# Designing a minibinder against quinolinate synthase

How can a small helical protein grip a surface where greasy side chains lie among charged ones? It has to cover the former without stranding the latter away from water or a partner. This is the problem posed by a site on quinolinate synthase from Listeria monocytogenes serotype 4b. Every structure and binding outcome here comes from computation, and none from measurement.

Target sequence: MNLLETVEQDTMPTHYKQMTQAEMIARVTEIKAQLGENLFIPCHHYQKDEVVPFADAIGDSLQLAQIAAQNKKAKHIVFCGVHFMAETADMLTTSEQIVTLPDMRAGCSMADMADIHQLTNAWPKLQTLFGDTILPVTYINSTAAIKSFVGEHGGTTVTSSNATKIVSWALEQKERIFFLPDQHLGRNTAFELGIPLEHMAIWNPIKNELEYEGNLDDCKVILWKGYCSVHQHFTVKNIENIRKNNPKMRIIVHPECTHEVVSLADDSGSTKKIVTEINNAAPGTEWAVGTEANLVGRIIQENPDKKIVSLNPFMCPCMTMNRIDLPHLLWTLEAIQNGEQRNQIKVDKQTTKFALKALERMLQLS

Starting binder, 81 residues: RRRRRFRRRNAEILVRLLRAFAENNDPDDEEFQRLIRRLRDAFDEGDDEEAEKLFDRLLEIIYDNDPGAYVRFRRLYRRLR

Backbone model:
């Protein structure tokens, strides 16, 4: 969509587009050495191979925010990831530390499926339908504003690793939960806990309506109608093709995949679980992996003793993660060197206060 | 206070972007094209309620086909209002 992207145009100077990769590598390496301990570059493990070598830490979003918070020497934290991750890093670091995102257009479409305007329209209607019986729960892949709303209303965050434990706790606090910003992680988690699908409703934020055919008293889970664009591309047909063509191959997927895909896979889990299971597997084992393409590529590179394929052979990398590239990283580092405050991520104090309440509850429960 | 309305220029930008999306994804989707024309008519008539309903219908179609575009069009509409 060229015209839509033009309205949100990045203003990176054209000379970065004209540099060779070797020139950019040399320049990034030089700036890192010159800034030394003043610079910290956390990098999400979905990032491009041209960016990852410059990382000071690699991991998932929460791990990186916590690692950044522990680094008291760095004044500049250049977060190679997407917007919601940089928000968490800002919330957990000091006011003297500057969190920067190399491309402000690097978002997560799933995290952005729920916005605060839609949520503030939804909540009064849900209170009318159910009374004060709903605990909001948000996946950690959400904006600071969503986390703040959830925290202010007594709720918590989850990761794909702890979702089952924390959703179980949430159902002890209130009769039902409201799960944001996607439907698939929430559905798969609740189903694992024994909640039948007919007791799960969908909240449609476009129509501002509840989609539910059952008795409202039986509704235990309300799912924000959102999804992950990456994990939506894994289908039942992908699984059928693996079973037909290589029936010995184990299938492991991320729980952001649809319920149908997760139910047919051999296993599901966080990116950490997927990496760990495959790294620890016996040589010669065969794997089809349903997660982000850059991560699958890295797993293949790290496991030459195994046969590993993507569950979808036409899988594309995450489009917004790939906005973080070597030119934007270099531009950011040169801006820092020149004393410019380009692309700072700053979450206001009130939002931070309540978002941290949601995160702290998660950490205490984990 | 003046009620929020789409300025004529912003309405033209939105309609142009919606047409470009349609051409790049499914130029033969006559329902989507008809909804765009109805949205333009609603803007021309100053019918904000109808425009919002029509845009929500277009958003549901975009949501089903392109989630990144859904997020961007939702944000764009809010900015252009």

Each round makes one or two mutations in the binder's parent sequence, the best design so far, and is judged against it.

## The contact face of helices 3 and 4

What do E60->D and V71->A do together? The variant is expected to be a much weaker binder and is dropped. In the parent, E60 on helix 3 lies against the target's I206 and K207, forming a salt bridge with the lysine, while V71 on helix 4 touches the target's D112. The variant has no reliable placement. Both side chains shrink and may fall short of their partners, but their effects cannot be separated.

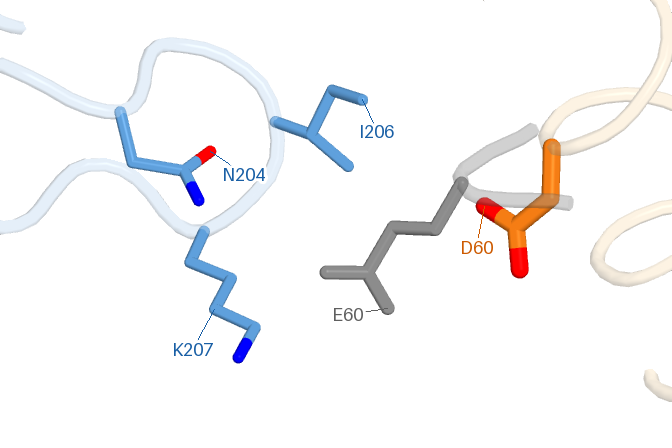
E60->D near the target's N204, I206 and K207, with the old side chain gray, the new one orange and target residues blue. Here and below, any dashes link polar atoms that lie close in one sampled model; some don't hold up in repeat predictions, and the text doesn't count them.

How does L59->A fare alongside V71->E? A much weaker binder is expected, so the parent stays. L59 had rested on the target's I206 and V71 on its D112, and the model now finds no convincing pose. Alanine offers less hydrophobic surface, and glutamate would put one acid beside another. Either could be responsible.

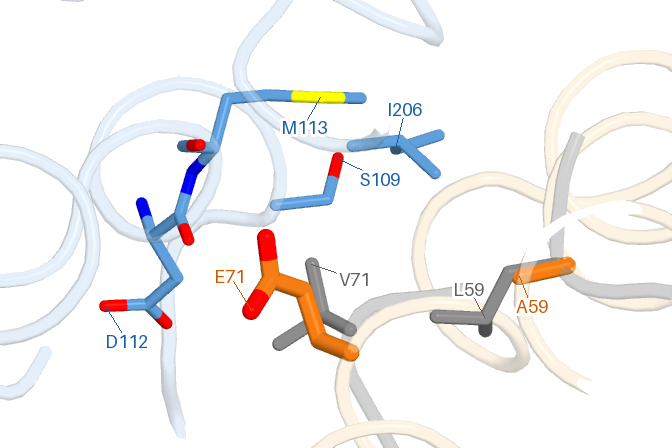
L59->A and V71->E, laid onto the earlier pose, with the target's S109, D112, M113 and I206.

What follows from F73->R? This mutant is expected to bind far more weakly and is discarded. The helix 4 phenylalanine had packed against the target's L4, whereas the arginine variant cannot be placed with confidence. A charged group probably suits this nonpolar contact poorly, and it may also disturb the binder's own packing.

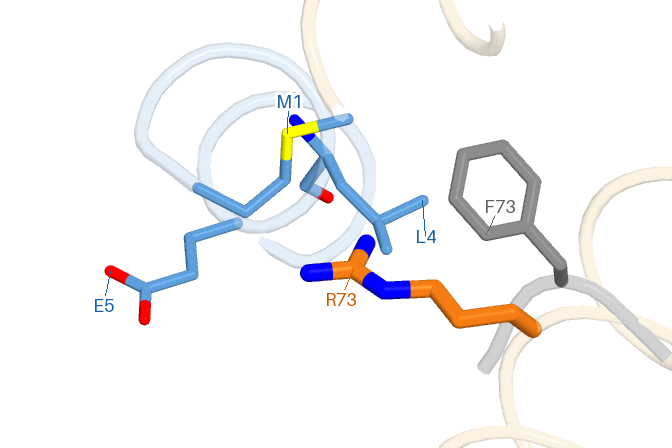
F73->R, laid onto the earlier pose, with the target's M1, L4 and E5.

## Around the rim

What is the effect of N65->R? The result is expected to be a stronger binder, and it becomes the parent sequence. Neither asparagine nor arginine at this helix 3 position keeps a steady contact with the target, so the contacts do not explain the gain.

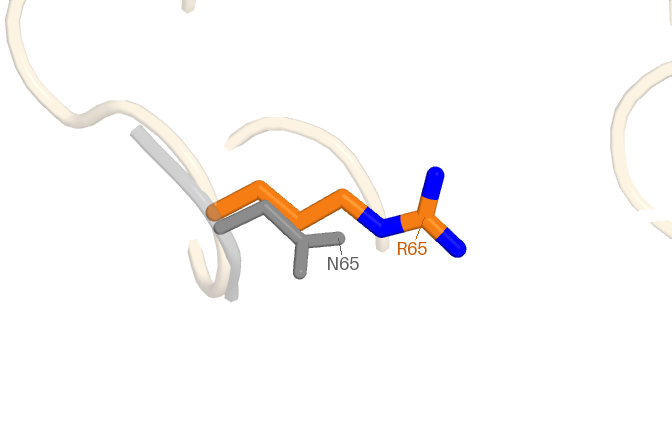
N65->R, with no target residue close enough to draw.

And L17->Y, on helix 1? Predicted binding is about the same, and leucine stays. In this parent, L17 touches the target's L3, while the larger tyrosine also reaches L4 and V7. Covering more of this hydrophobic patch brings no evident benefit.

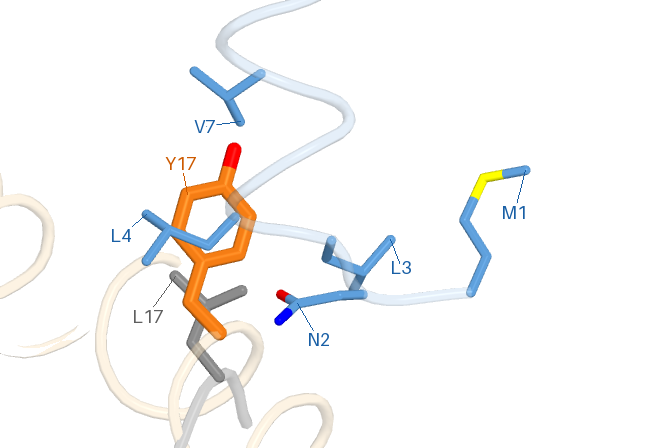
L17->Y with the target's M1, N2, L3, L4 and V7.

What happens with R78->N? It is expected to make a weaker binder and is not kept. On helix 4, R78 forms a salt bridge with the target's D115 and leans on H117. The short, neutral asparagine holds neither contact, which probably explains the loss. A contact gained between the binder's A20 and the target's L3 does not make up for it.

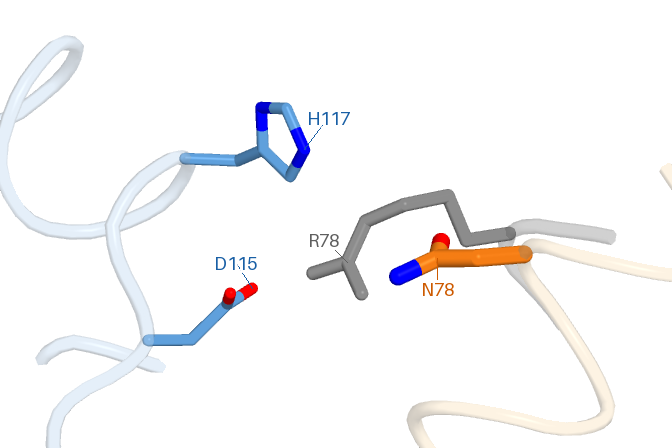
R78->N with the target's D115 and H117.

## Rings and charges along helices 3 and 4

Where do Y63->N and Y70->W lead? The pair is expected to give a much weaker binder and is set aside. Y63, on helix 3, sits against the target's M113, K225 and Y227, with hydrogen bonds to the K225 backbone and from its own backbone to Y227. Y70, on helix 4, covers the target's M113 and I206 and hydrogen bonds to Q118. No dependable pose remains. Asparagine may fill too little space, or tryptophan too much.

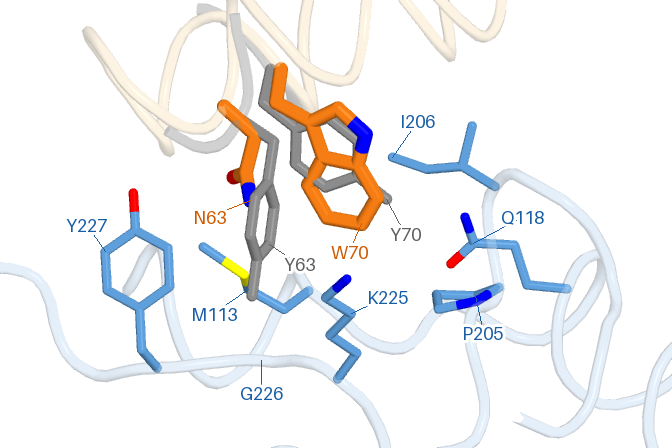
Y63->N and Y70->W, laid onto the earlier pose, with target residues including M113, Q118, I206, K225 and Y227.

What about D56->S with R75->E? Expected binding strength hardly moves, and the parent is retained. Serine only grazes the target's I206, where D56 had packed. Replacing R75 removes a salt bridge to the target's D112 and leaves a glutamate near its like-charged D115. Meanwhile the binder's Y63 gains contact with I206. That may compensate, or the lost contacts may matter little.

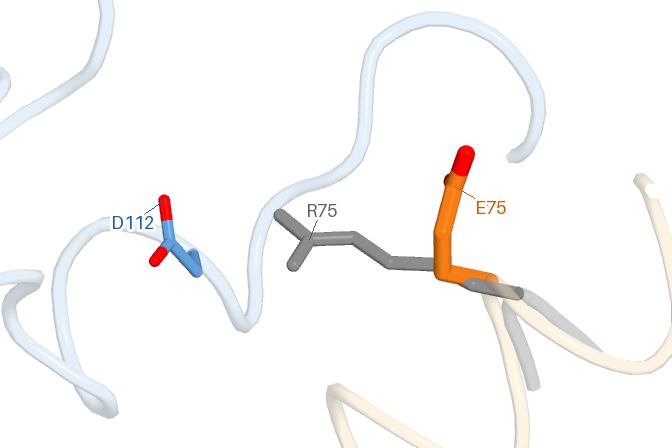
R75->E with the target's D112.

How does the binder respond to R57->D? A stronger binder is expected, and this mutation is carried forward. R57, on helix 3, had no lasting target contact, and the aspartate just brushes the target's K207. Elsewhere, the binder's E60 gains a hydrogen bond to the target's N204, Y63 meets I206, and P67 meets S109. Swapping positive for negative charge near a lysine plausibly helps the helix settle.

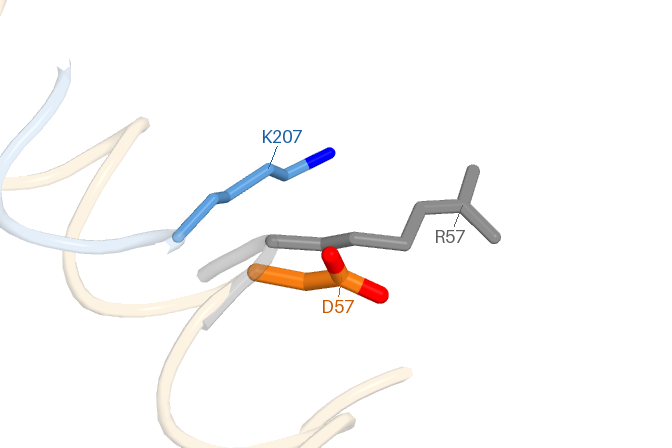
R57->D with the target's K207.

What comes of R72->N plus R78->K? This design is expected to be a far weaker binder, so both arginines stay. R72, on helix 4, had touched the target's L4 and E8 and formed a salt bridge with E5, but asparagine keeps only L4. K78 still meets the target's H117 yet loses the bridge to D115. The binder's P67 also shifts from the target's S109 to M113, and R75 gains packing against D112. Losing two salt bridges is a likely cause, though each mutation's share is unknown.

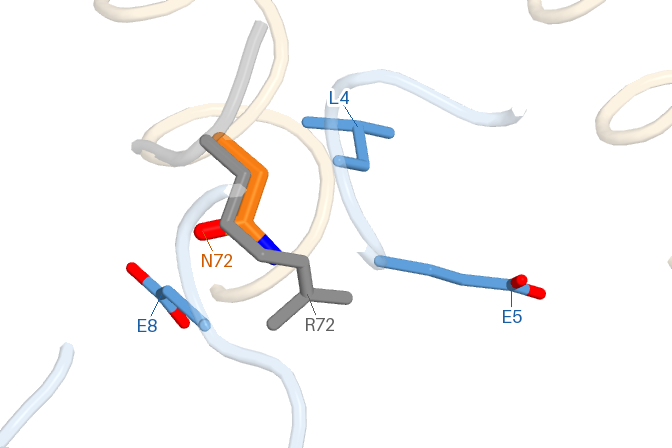
R72->N with the target's L4, E5 and E8.

What do N24->E and Y63->H bring? Together they are expected to make a stronger binder, and both enter the parent sequence. Position 24, on helix 1, has no steady target contact before or after. H63 preserves the tyrosine's packing against the target's M113, I206, K225 and Y227, along with both hydrogen bonds. A smaller ring evidently fits, but the unchanged contacts do not show why the prediction improves or which mutation is responsible.

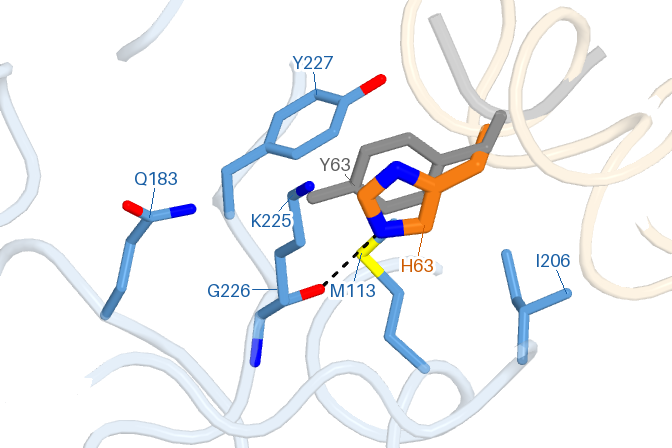
Y63->H with target residues including M113, I206, K225 and Y227.

## Helix 1 and the region where helices 3 and 4 meet

How does L17->I compare? It is expected to be neither a stronger nor a weaker binder, and leucine remains. Both isomers touch the target's L4, as their similar hydrophobic character would suggest. Nearby, the binder's R75 gains a salt bridge to the target's E8 while R72 loses contact with it.

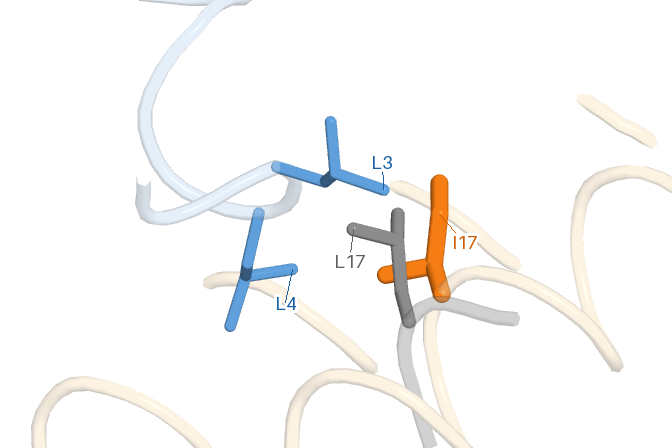
L17->I with the target's L3 and L4.

What does G68->D do on helix 4? Predicted affinity stays roughly level, so the mutation is not adopted. Glycine skims the target's S109, and aspartate skims both S109 and T320. The binder's L17 moves from the target's L4 to V7, A20 meets L3, and R72 approaches the like-charged R323. Position 68 seems to have room for an acid without offering it a firm partner.

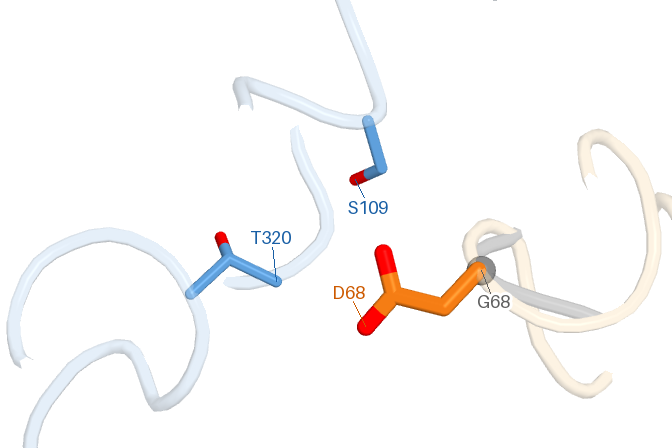
G68->D with the target's S109 and T320.

What is the outcome of H63->D? A much weaker binder is expected, and histidine stays. Its ring had nestled among the target's M113, I206, K225 and Y227, whereas the aspartate variant has no trustworthy pose. A short, charged side chain probably cannot replace that packing and is costly to bury. This fits the earlier asparagine variant, and here position 63 changes alone.

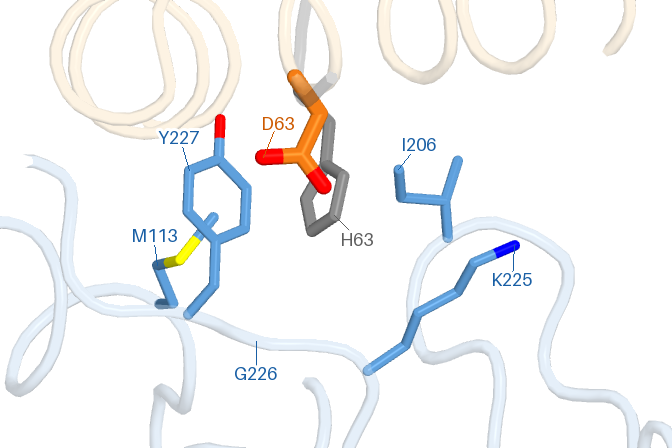
H63->D, laid onto the earlier pose, with the target's M113, I206, K225, G226 and Y227.

How does P67->A turn out? The binder is expected to be about as strong as before, and the parent stands. Proline, on helix 4, touches the target's S109, M113, Y227 and S229. Alanine keeps only Y227 but adds a hydrogen bond to it through its backbone, which may offset the lost packing.

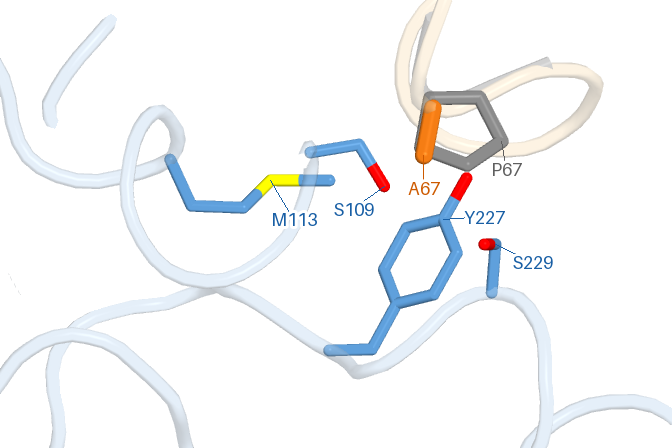
P67->A with the target's S109, M113, Y227 and S229.

## The binder's N-terminus

What changes with R1->Q? Expected binding is essentially unchanged, and arginine stays. Neither side chain in this loop makes steady contact with the target, so the charge here seems to matter little.

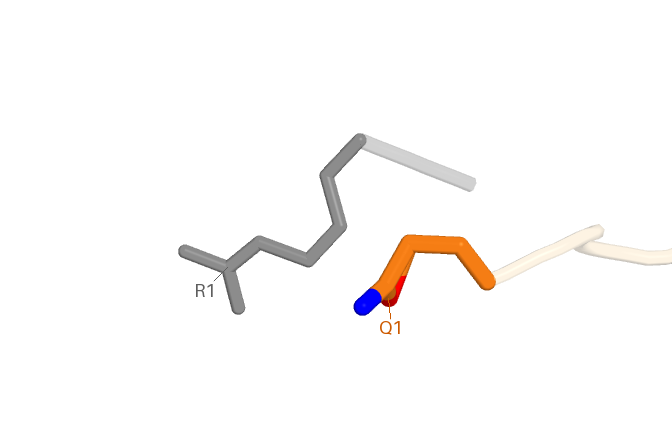
R1->Q, with the old binder laid onto the new pose and no target residue close enough to draw.

## The interface as a whole

The best design carries N24->E, R57->D, Y63->H and N65->R. It has a confidently modelled interface and is expected to be a much stronger binder than the starting design.

Final sequence: RRRRRFRRRNAEILVRLLRAFAEENDPDDEEFQRLIRRLRDAFDEGDDEEAEKLFDDLLEIIHDRDPGAYVRFRRLYRRLR

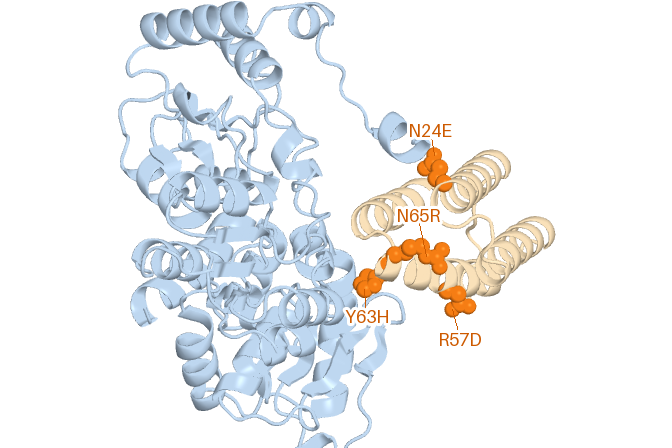
The final complex, with the target pale blue, the binder pale orange and the side chains that differ from the start as orange spheres.

The predictions favor a ring at binder position 63, histidine or tyrosine, against the target's M113, I206, K225 and Y227. The binder's L59 and Y70 extend this packing, and V71 rests on the target's D112, though none of these three was changed alone.

Around that center, they favor complementary charges. Acids at binder positions 57 and 60 both form salt bridges with the target's K207 in the final model, while arginines at 74 and 78 pair with its D115. R74 also hydrogen bonds to the target's Q118 and the backbone of D112 and M113, but was never varied. Near the target's L4 and E8, the predictions support keeping the binder's F73 and, less certainly, R72.

Binder positions 1, 17, 67 and 68 tolerate the substitutions tried, as do 56 and 75 when changed together. The changes to avoid are a short polar or acidic side chain at 63, arginine in place of F73, and replacements at 78 that give up the salt bridge to the target's D115.